A nanobody against a Coriobacteriales thioredoxin

A glutamate in a loop just ahead of a β-strand marked this site on a thioredoxin from Coriobacteriales. Around it lay an acidic helix, two loop prolines and the strand itself. All structures and outcomes here came from computational prediction, and none was confirmed by experiment.

The target sequence was: MHLRELAPGEQLEDIIASSPLALLQFGTQSCAPCGALHQKIDSWLDEREKTPGHLPLAAVYISLDEHPALAAQADVLSAPTLRFYAEGQLWAEAKGYFSLEAFLGRAERAEQILQEGTASQTR

The starting nanobody was: QVQLVESGGGSVQAGGSLRLSCAASGSISNIISMGWYRQAPGKQRELVAAIYRGGVTIYADFVKGRFTISRDNAKNTVYLQMNSLKPEDTAVYYCKARPFIPGERFKTVDYWGQGTQVTVSS

Modelled complex:
């Protein structure tokens, strides 16, 4: 599994609403670290796919060069920017200088909380 | 404002089948997912199945391929086909809808139906 590119005309809201989980990377062609970040995320997605028990996840790369209006609409001011959504809600965001490990740890924690919350939705 | 109306519950012998329906009305254009939860007496409510916009589905492990969730977009209705029913499936089944609220980081508001009883006798 890997980050797929945002299709022409595709809306971010449709991606976020398509699955219990969504991971978005925003980038540009001038973003020097974006390629290495993309590869590290693809590796994490591949290992996650091999591990049983995970919820479905939509993973999309957004080129701000190809979708310039999205920068303003999504309030994305820099590349790279990572966002993780659970049940349509933004749970984690990383931009500027950040630890990918810390970001992915928050994403894994959000999934765990979601799975625990659905099991205890009583009273 | 979303209203959910469940139907199709009832009594059946073990090994039998039932089909639950949940019709949604009101402000339904922004629903991210619909699904089914169940609650047996003295137990916590638990997920049975959910379907997301675009058709992604999830199922609880205890389903083991016996139940199928589906959606009819023209009728704004979600179905749970329940086959090979066991007495352990006896519960009140609730329909849930989760709205998509753009820009909301920490707020989730779910809509629930009134529930429909499913009773499986041995």
């Amino acid at each position: 599994m890997h980050l797929r590119e945002l299709a022409p005309g595709e809306q971010l809201e449709d991606i976020i609403a398509s699955s219990p989980l969504a991971l978005l990377q925003f980038g540009t062609q001038s973003c020097a670290p974006c390629g290495a970040l993309h590869q590290k995320i693809d590796s994490w997605l591949d290992e996650r796919e091999k591990t049983p028990g995970h919820l479905p996840l939509a993973a999309v790369y957004i080129s701000l060069d190809e979708h310039p209006a999205l920068a303003a609409q999504a309030d994305v001011l820099s590349a790279p920017t990572l966002r993780f959504y659970a049940e349509g809600q933004l749970w984690a965001e990383a931009k500027g200088y950040f630890s990918l490990e810390a970001f992915l740890g928050r994403a894994e924690r959000a999934e765990q909380i979601l799975q625990e919350g659905t099991a205890s939705q009583t009273r | 404002q979303v209203q959910l109306v469940e139907s199709g519950g009832g009594s059946v012998q073990a090994g039998g089948s039932l089909r639950l329906s949940c019709a949604a009305s009101g402000s339904i254009s922004n629903i991210i997912s619909m699904g089914w939860y169940r609650q047996a007496p003295g137990k916590q409510r638990e997920l049975v199945a959910a379907i997301y916009r675009g058709g992604v589905t999830i199922y609880a492990d205890f389903v083991k391929g016996r139940f199928t969730i589906s959606r009819d977009n023209a009728k704004n209705t979600v179905y749970l086909q329940m086959n090979s029913l066991k007495p352990e499936d006896t519960a009140v089944y609730y329909c849930k809808a989760r709205p998509f609220i753009p820009g909301e980081r920490f707020k989730t508001v779910d809509y629930w139906g009134q529930g429909t009883q499913v009773t499986v006798s041995s």

Residues were numbered sequentially along each chain, without an antibody numbering scheme. At the start, that glutamate, the target's Glu87, touched all three of the binder's CDR loops, through Ile32, Tyr52 and Arg98. Binder framework residues lay against the target's C-terminal tail. Each variant was built on, and compared with, the best design so far, called the incumbent. Mutations always refer to the binder.

R53K, in CDR2, ranked far worse and was discarded. The binder's Arg53 had formed a salt bridge with the target's Asp14 and rested against Ala17, both on the helix. With lysine, the model could not place the nanobody reliably. Since the charge was conserved, arginine's longer reach and broad guanidinium group probably mattered.

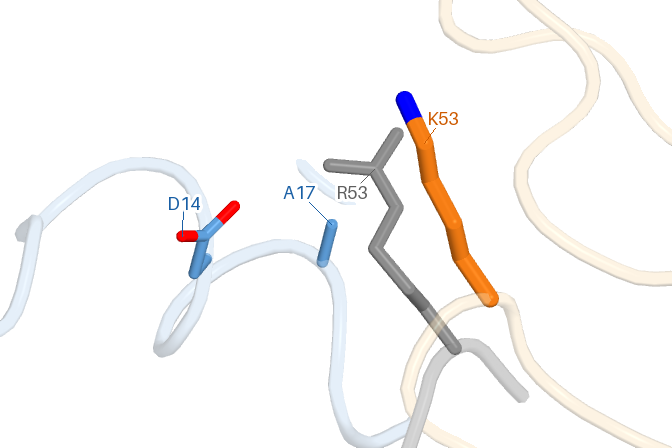
R53K near the target's Asp14 and Ala17, with the old side chain gray, the new one orange and target residues blue. These views use one predicted model apiece and draw its polar contacts as dashes; only those that persist from model to model count as bonds in the text.

T108P, in CDR3, was predicted to be neutral and was not kept. Threonine had only grazed the target's Gln89, and proline made no consistent contact. The binder's Lys107 lost a backbone hydrogen bond to Gln89, while its Tyr37 picked up the target's Thr118. Either these changes offset each other or neither counted for much.

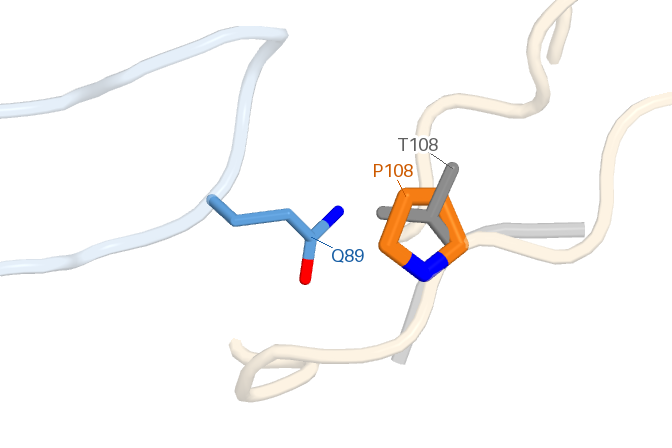
T108P near the target's Gln89.

With I32M + F106I the modelled interface improved, and this variant became the incumbent. In CDR1, Met32 kept isoleucine's contacts with the target's Ala17 and Glu87 and also reached Gly88, as a longer, flexible side chain might. In CDR3, position 106 only brushed the target's Gln89 before and after. The binder's Tyr52 gained contact with the target's Ser18, while Lys107 lost its backbone bond to Gln89. Neither mutation was tested alone, so the credit could not be assigned.

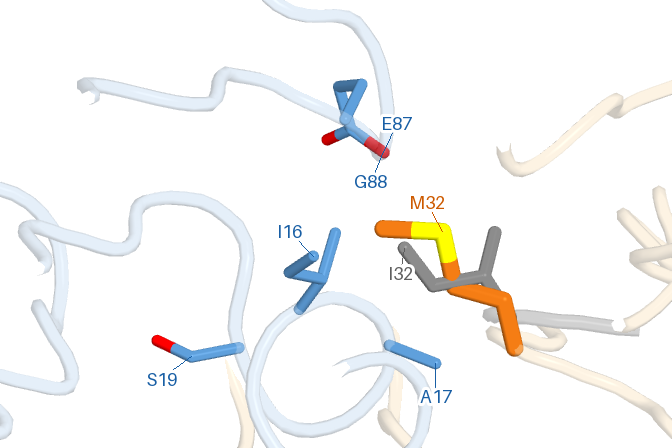
I32M among the target's Ile16, Ala17, Ser19, Glu87 and Gly88.

R98G, in CDR3, was predicted to be highly damaging and was dropped. Arginine had lain against the target's Glu87, pairing with its carboxylate and hydrogen bonding to its backbone. Glycine kept none of this. The loss of a charge partner for Glu87 was the likely cause, though a looser CDR3 may have contributed.

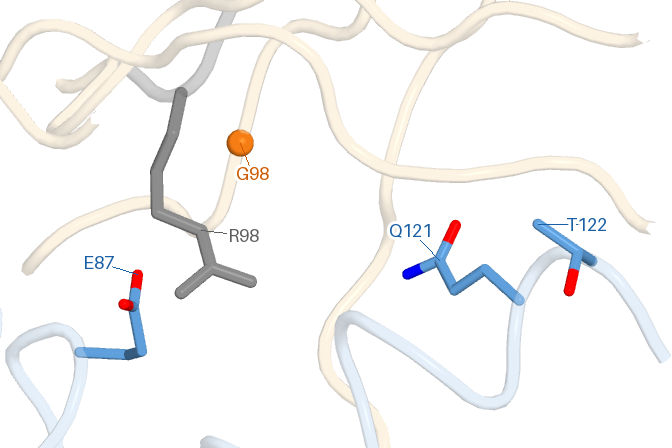
R98G with the target's Glu87, Gln121 and Thr122.

Y52S, in CDR2, ranked far below the incumbent, which stayed. The tyrosine had covered the target's Ser18, Ser19 and Pro20 and hydrogen bonded to Glu87, and the serine variant had no dependable binding pose. Serine retains a hydroxyl, but presumably could neither carry it as far as Glu87 nor replace the ring against the proline.

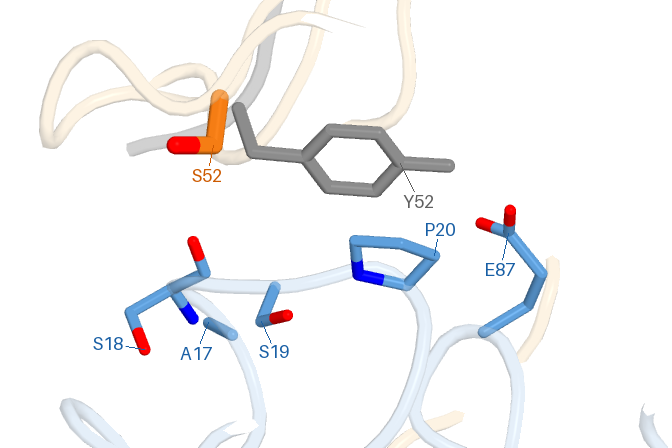
Y52S laid onto the earlier design's pose, with the target's Ala17, Ser18, Ser19, Pro20 and Glu87.

Under I58E, also in CDR2, the modelled interface deteriorated sharply, and the mutation was rejected. Isoleucine had made a nonpolar contact with the target's Pro56, whereas glutamate left the docking uncertain. A carboxylate pressed against a proline ring would give up water without gaining a partner, a plausible reason for the result.

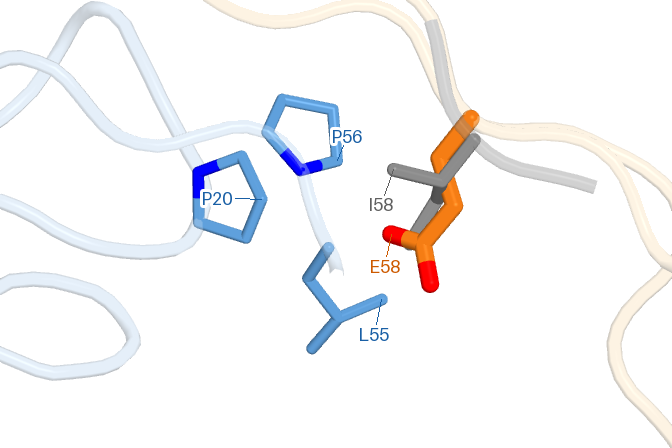
I58E beside the target's Pro20, Leu55 and Pro56.

T108V was predicted to be beneficial and was carried forward. Valine, like threonine, hardly met the target's Gln89, and the gains appeared elsewhere. The binder's Arg53 added a salt bridge to the target's Glu13, and its Ile101 and Gly103 made backbone hydrogen bonds to Gln89 and Leu90, respectively. Replacing a hydroxyl with a methyl may have settled CDR3 against the target's strand in a way that proline had not.

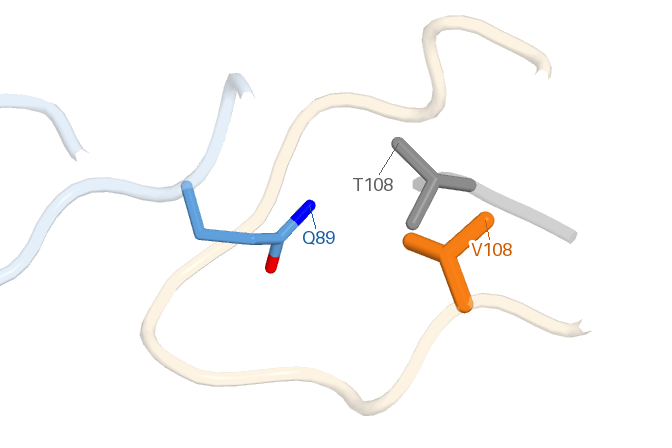
T108V near the target's Gln89, with the old binder laid onto the new pose.

Y52T ranked much worse and was set aside. Tyrosine's contacts with the target's Ser18, Ser19, Pro20 and Glu87 again gave way to an unreliable pose. Threonine's extra methyl did not rescue what serine had lost, supporting the inference that this position needed a large ring with a distant hydroxyl.

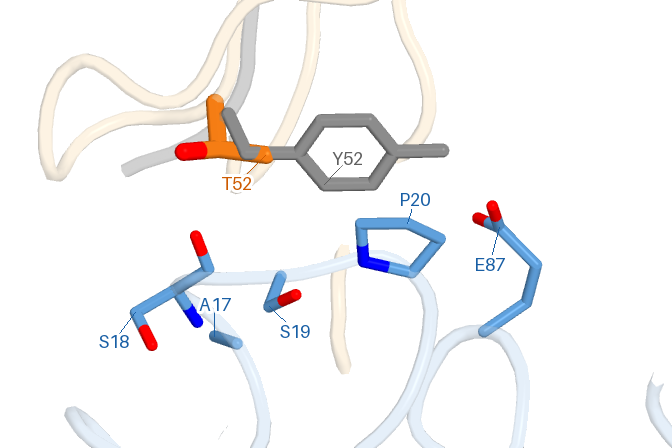
Y52T laid onto the earlier design's pose, with the target's Ala17, Ser18, Ser19, Pro20 and Glu87.

R53P + G103E was predicted to be strongly deleterious and was not adopted. The binder's Arg53 had bridged the target's Glu13 and Asp14, and its Gly103 had bonded to the backbone of Leu90. The variant yielded no trustworthy complex. Proline removed a positive charge and could have distorted CDR2, while glutamate added a negative charge facing an acidic target. Their separate effects were unknown.

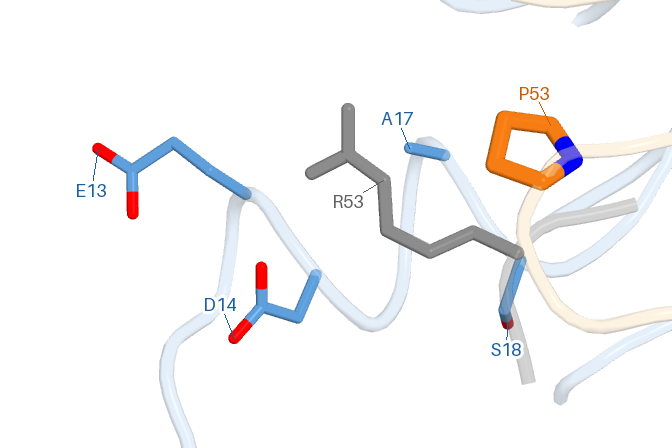
R53P beside the target's Glu13, Asp14, Ala17 and Ser18.

For R53K + F100Y the modelled interface deteriorated markedly, leaving the incumbent in place. Lys53 held the target's Asp14 and Ala17 but missed Glu13. In CDR3, Tyr100 touched the same target residues as phenylalanine had: Glu13, Ile16, Ala17 and Gly88. The binder's Arg98 gained packing against Glu87, but CDR3 lost backbone bonds to the target's Gln89 and Leu90 and a contact with Trp91. Because R53K alone had already ranked far worse, the tyrosine could not be judged from this pair.

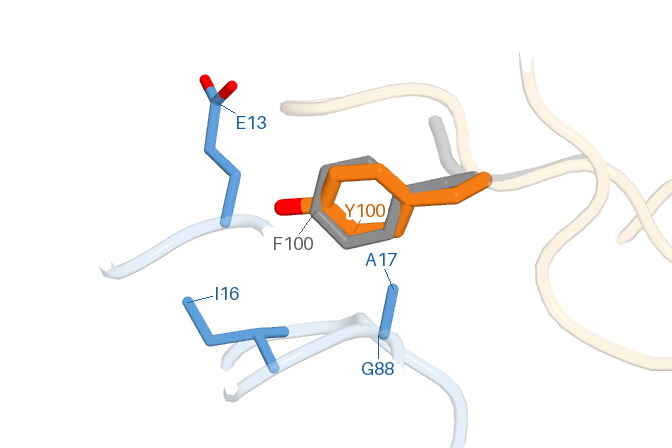
F100Y among the target's Glu13, Ile16, Ala17 and Gly88.

R53N + V56L, both in CDR2, ranked worse and went no further. Short, neutral Asn53 lost both salt bridges and only skimmed the target's Ala17 and Ser18. Leu56 kept valine's contact with the target's Pro56 and added Ser19, while the binder's Leu47 parted from the target's Thr118. Losing arginine seemed the likelier cause, although the two mutations were not separated.

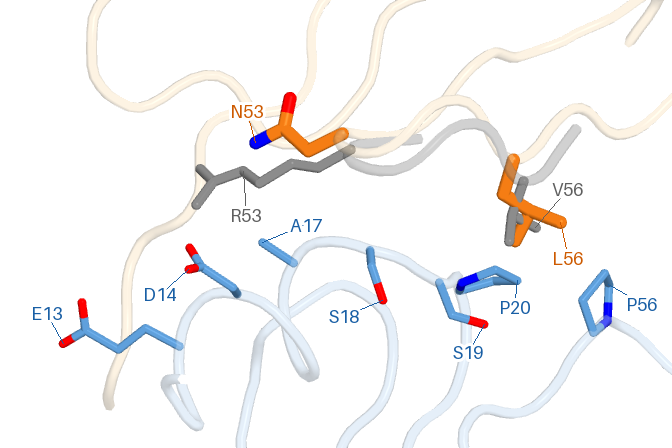
R53N + V56L with the target's Glu13, Asp14, Ala17, Ser18, Ser19, Pro20 and Pro56.

G103R was predicted to be tolerated, with no real gain, so glycine remained. The backbone bond to the target's Leu90 disappeared, and the new arginine merely grazed Gln89. The binder's Arg98 made closer contact with the target's Glu87, but Arg53 released Glu13, Arg105 left Trp91 and Ile106 lost its backbone bond to Gln89. Those contacts therefore appeared individually dispensable, or at least replaceable.

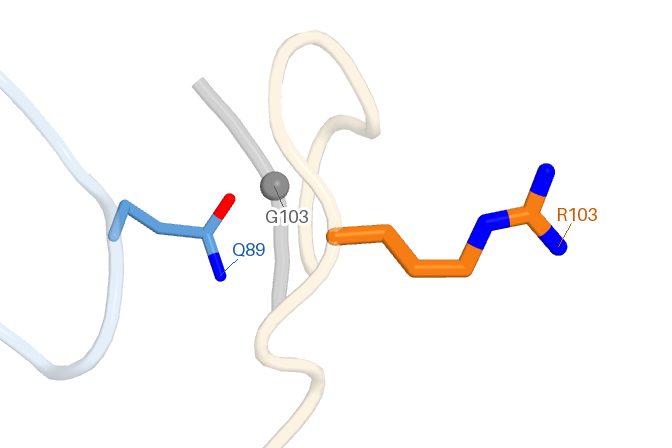
G103R near the target's Gln89.

N30E + I58F ranked far worse and was abandoned. In CDR1, Asn30 had hydrogen bonded to the target's Glu13, whereas Glu30 made no lasting contact, perhaps through charge repulsion. Phe58 touched the target's Leu55 as well as Pro56, and the nanobody shifted. Its framework gained contacts with the target's Leu114 and Gly117 but lost Thr118, and its Tyr52 left Ser18 and Ser19. The bulkier ring may have displaced CDR2, though either mutation could have been responsible.

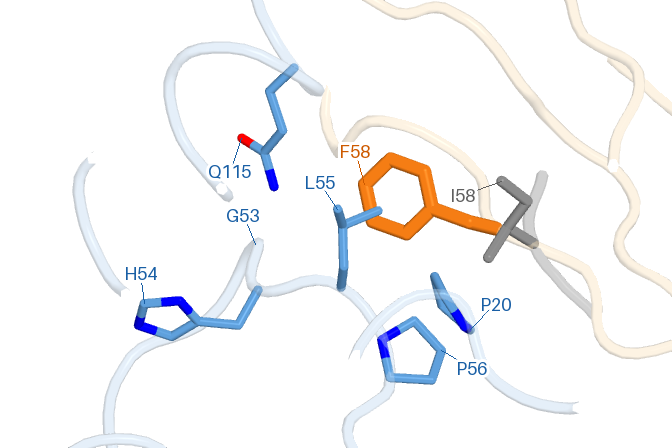
I58F with the target's Pro20, Gly53, His54, Leu55, Pro56 and Gln115.

R98E was predicted to be severely damaging and was discarded. The salt bridge to the target's Glu87 gave way to a complex the model could not settle. Two facing carboxylates should repel, and together with the glycine result this suggested that Glu87 needed a positive partner.

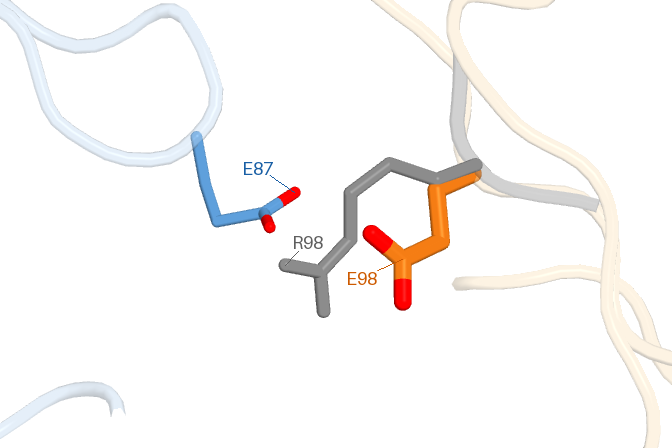
R98E laid onto the earlier design's pose, with the target's Glu87.

With Y52S + G103N the modelled interface deteriorated greatly, and the incumbent stood. Tyr52 had spanned the target's Ser18 to Pro20 and Glu87, and Gly103 had bonded to Leu90, but no credible pose remained. Y52S had done as much alone, so little was learned about the asparagine.

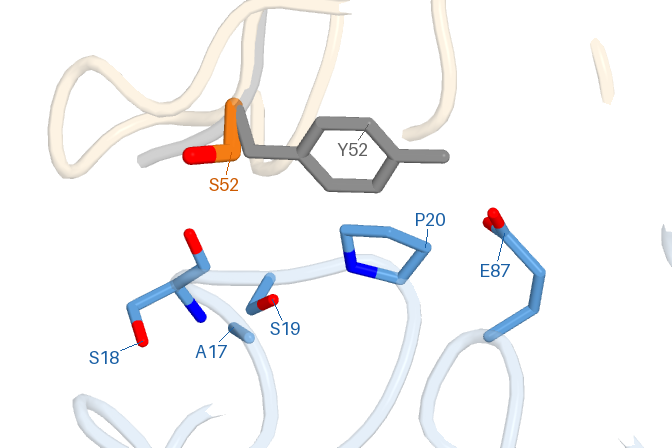
Y52S laid onto the earlier design's pose, with the target's Ala17, Ser18, Ser19, Pro20 and Glu87.

E104R, in CDR3, was predicted to be advantageous and became the incumbent. Glutamate had rested against the target's Leu90. Arginine preserved that contact and added a salt bridge to the target's Glu93, further along the strand. The charge reversal probably turned a repulsion into an attraction.

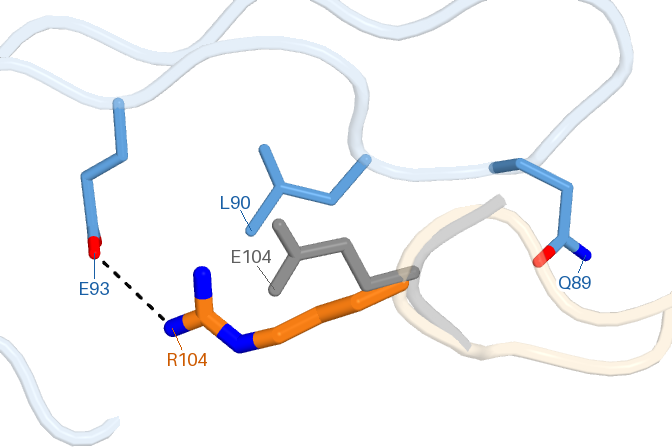
E104R beside the target's Gln89, Leu90 and Glu93.

The best design overall carried I32M + E104R + F106I + T108V. It ranked far better than the start, and its interface was predicted with confidence.

Its sequence was: QVQLVESGGGSVQAGGSLRLSCAASGSISNIMSMGWYRQAPGKQRELVAAIYRGGVTIYADFVKGRFTISRDNAKNTVYLQMNSLKPEDTAVYYCKARPFIPGRRIKVVDYWGQGTQVTVSS

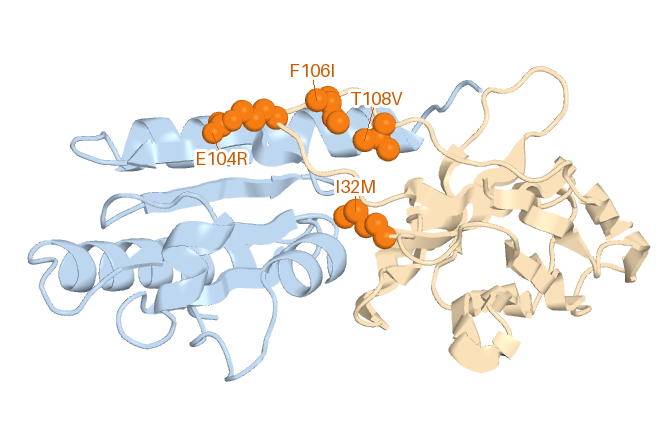
The final complex, with the target pale blue, the binder pale orange and the side chains that differ from the start as orange spheres.

The predictions favored a binder that met this target's acidic residues with arginines: Arg53 for Glu13 and Asp14, Arg98 for Glu87 and Arg104 for Glu93. They also favored the binder's Tyr52 spanning the target's Pro20 and Glu87, and a nonpolar side chain such as isoleucine at binder position 58 against Pro56. The binder's Met32 and Phe100 covered the target's Ala17 and Gly88, though neither was tested alone. Valine was preferred at binder position 108, apparently helping CDR3 lie along the target's strand. The changes to avoid, by these predictions, were replacing Arg53 (even with lysine), shrinking Tyr52, removing or reversing the charge of Arg98, and putting an acid at position 58.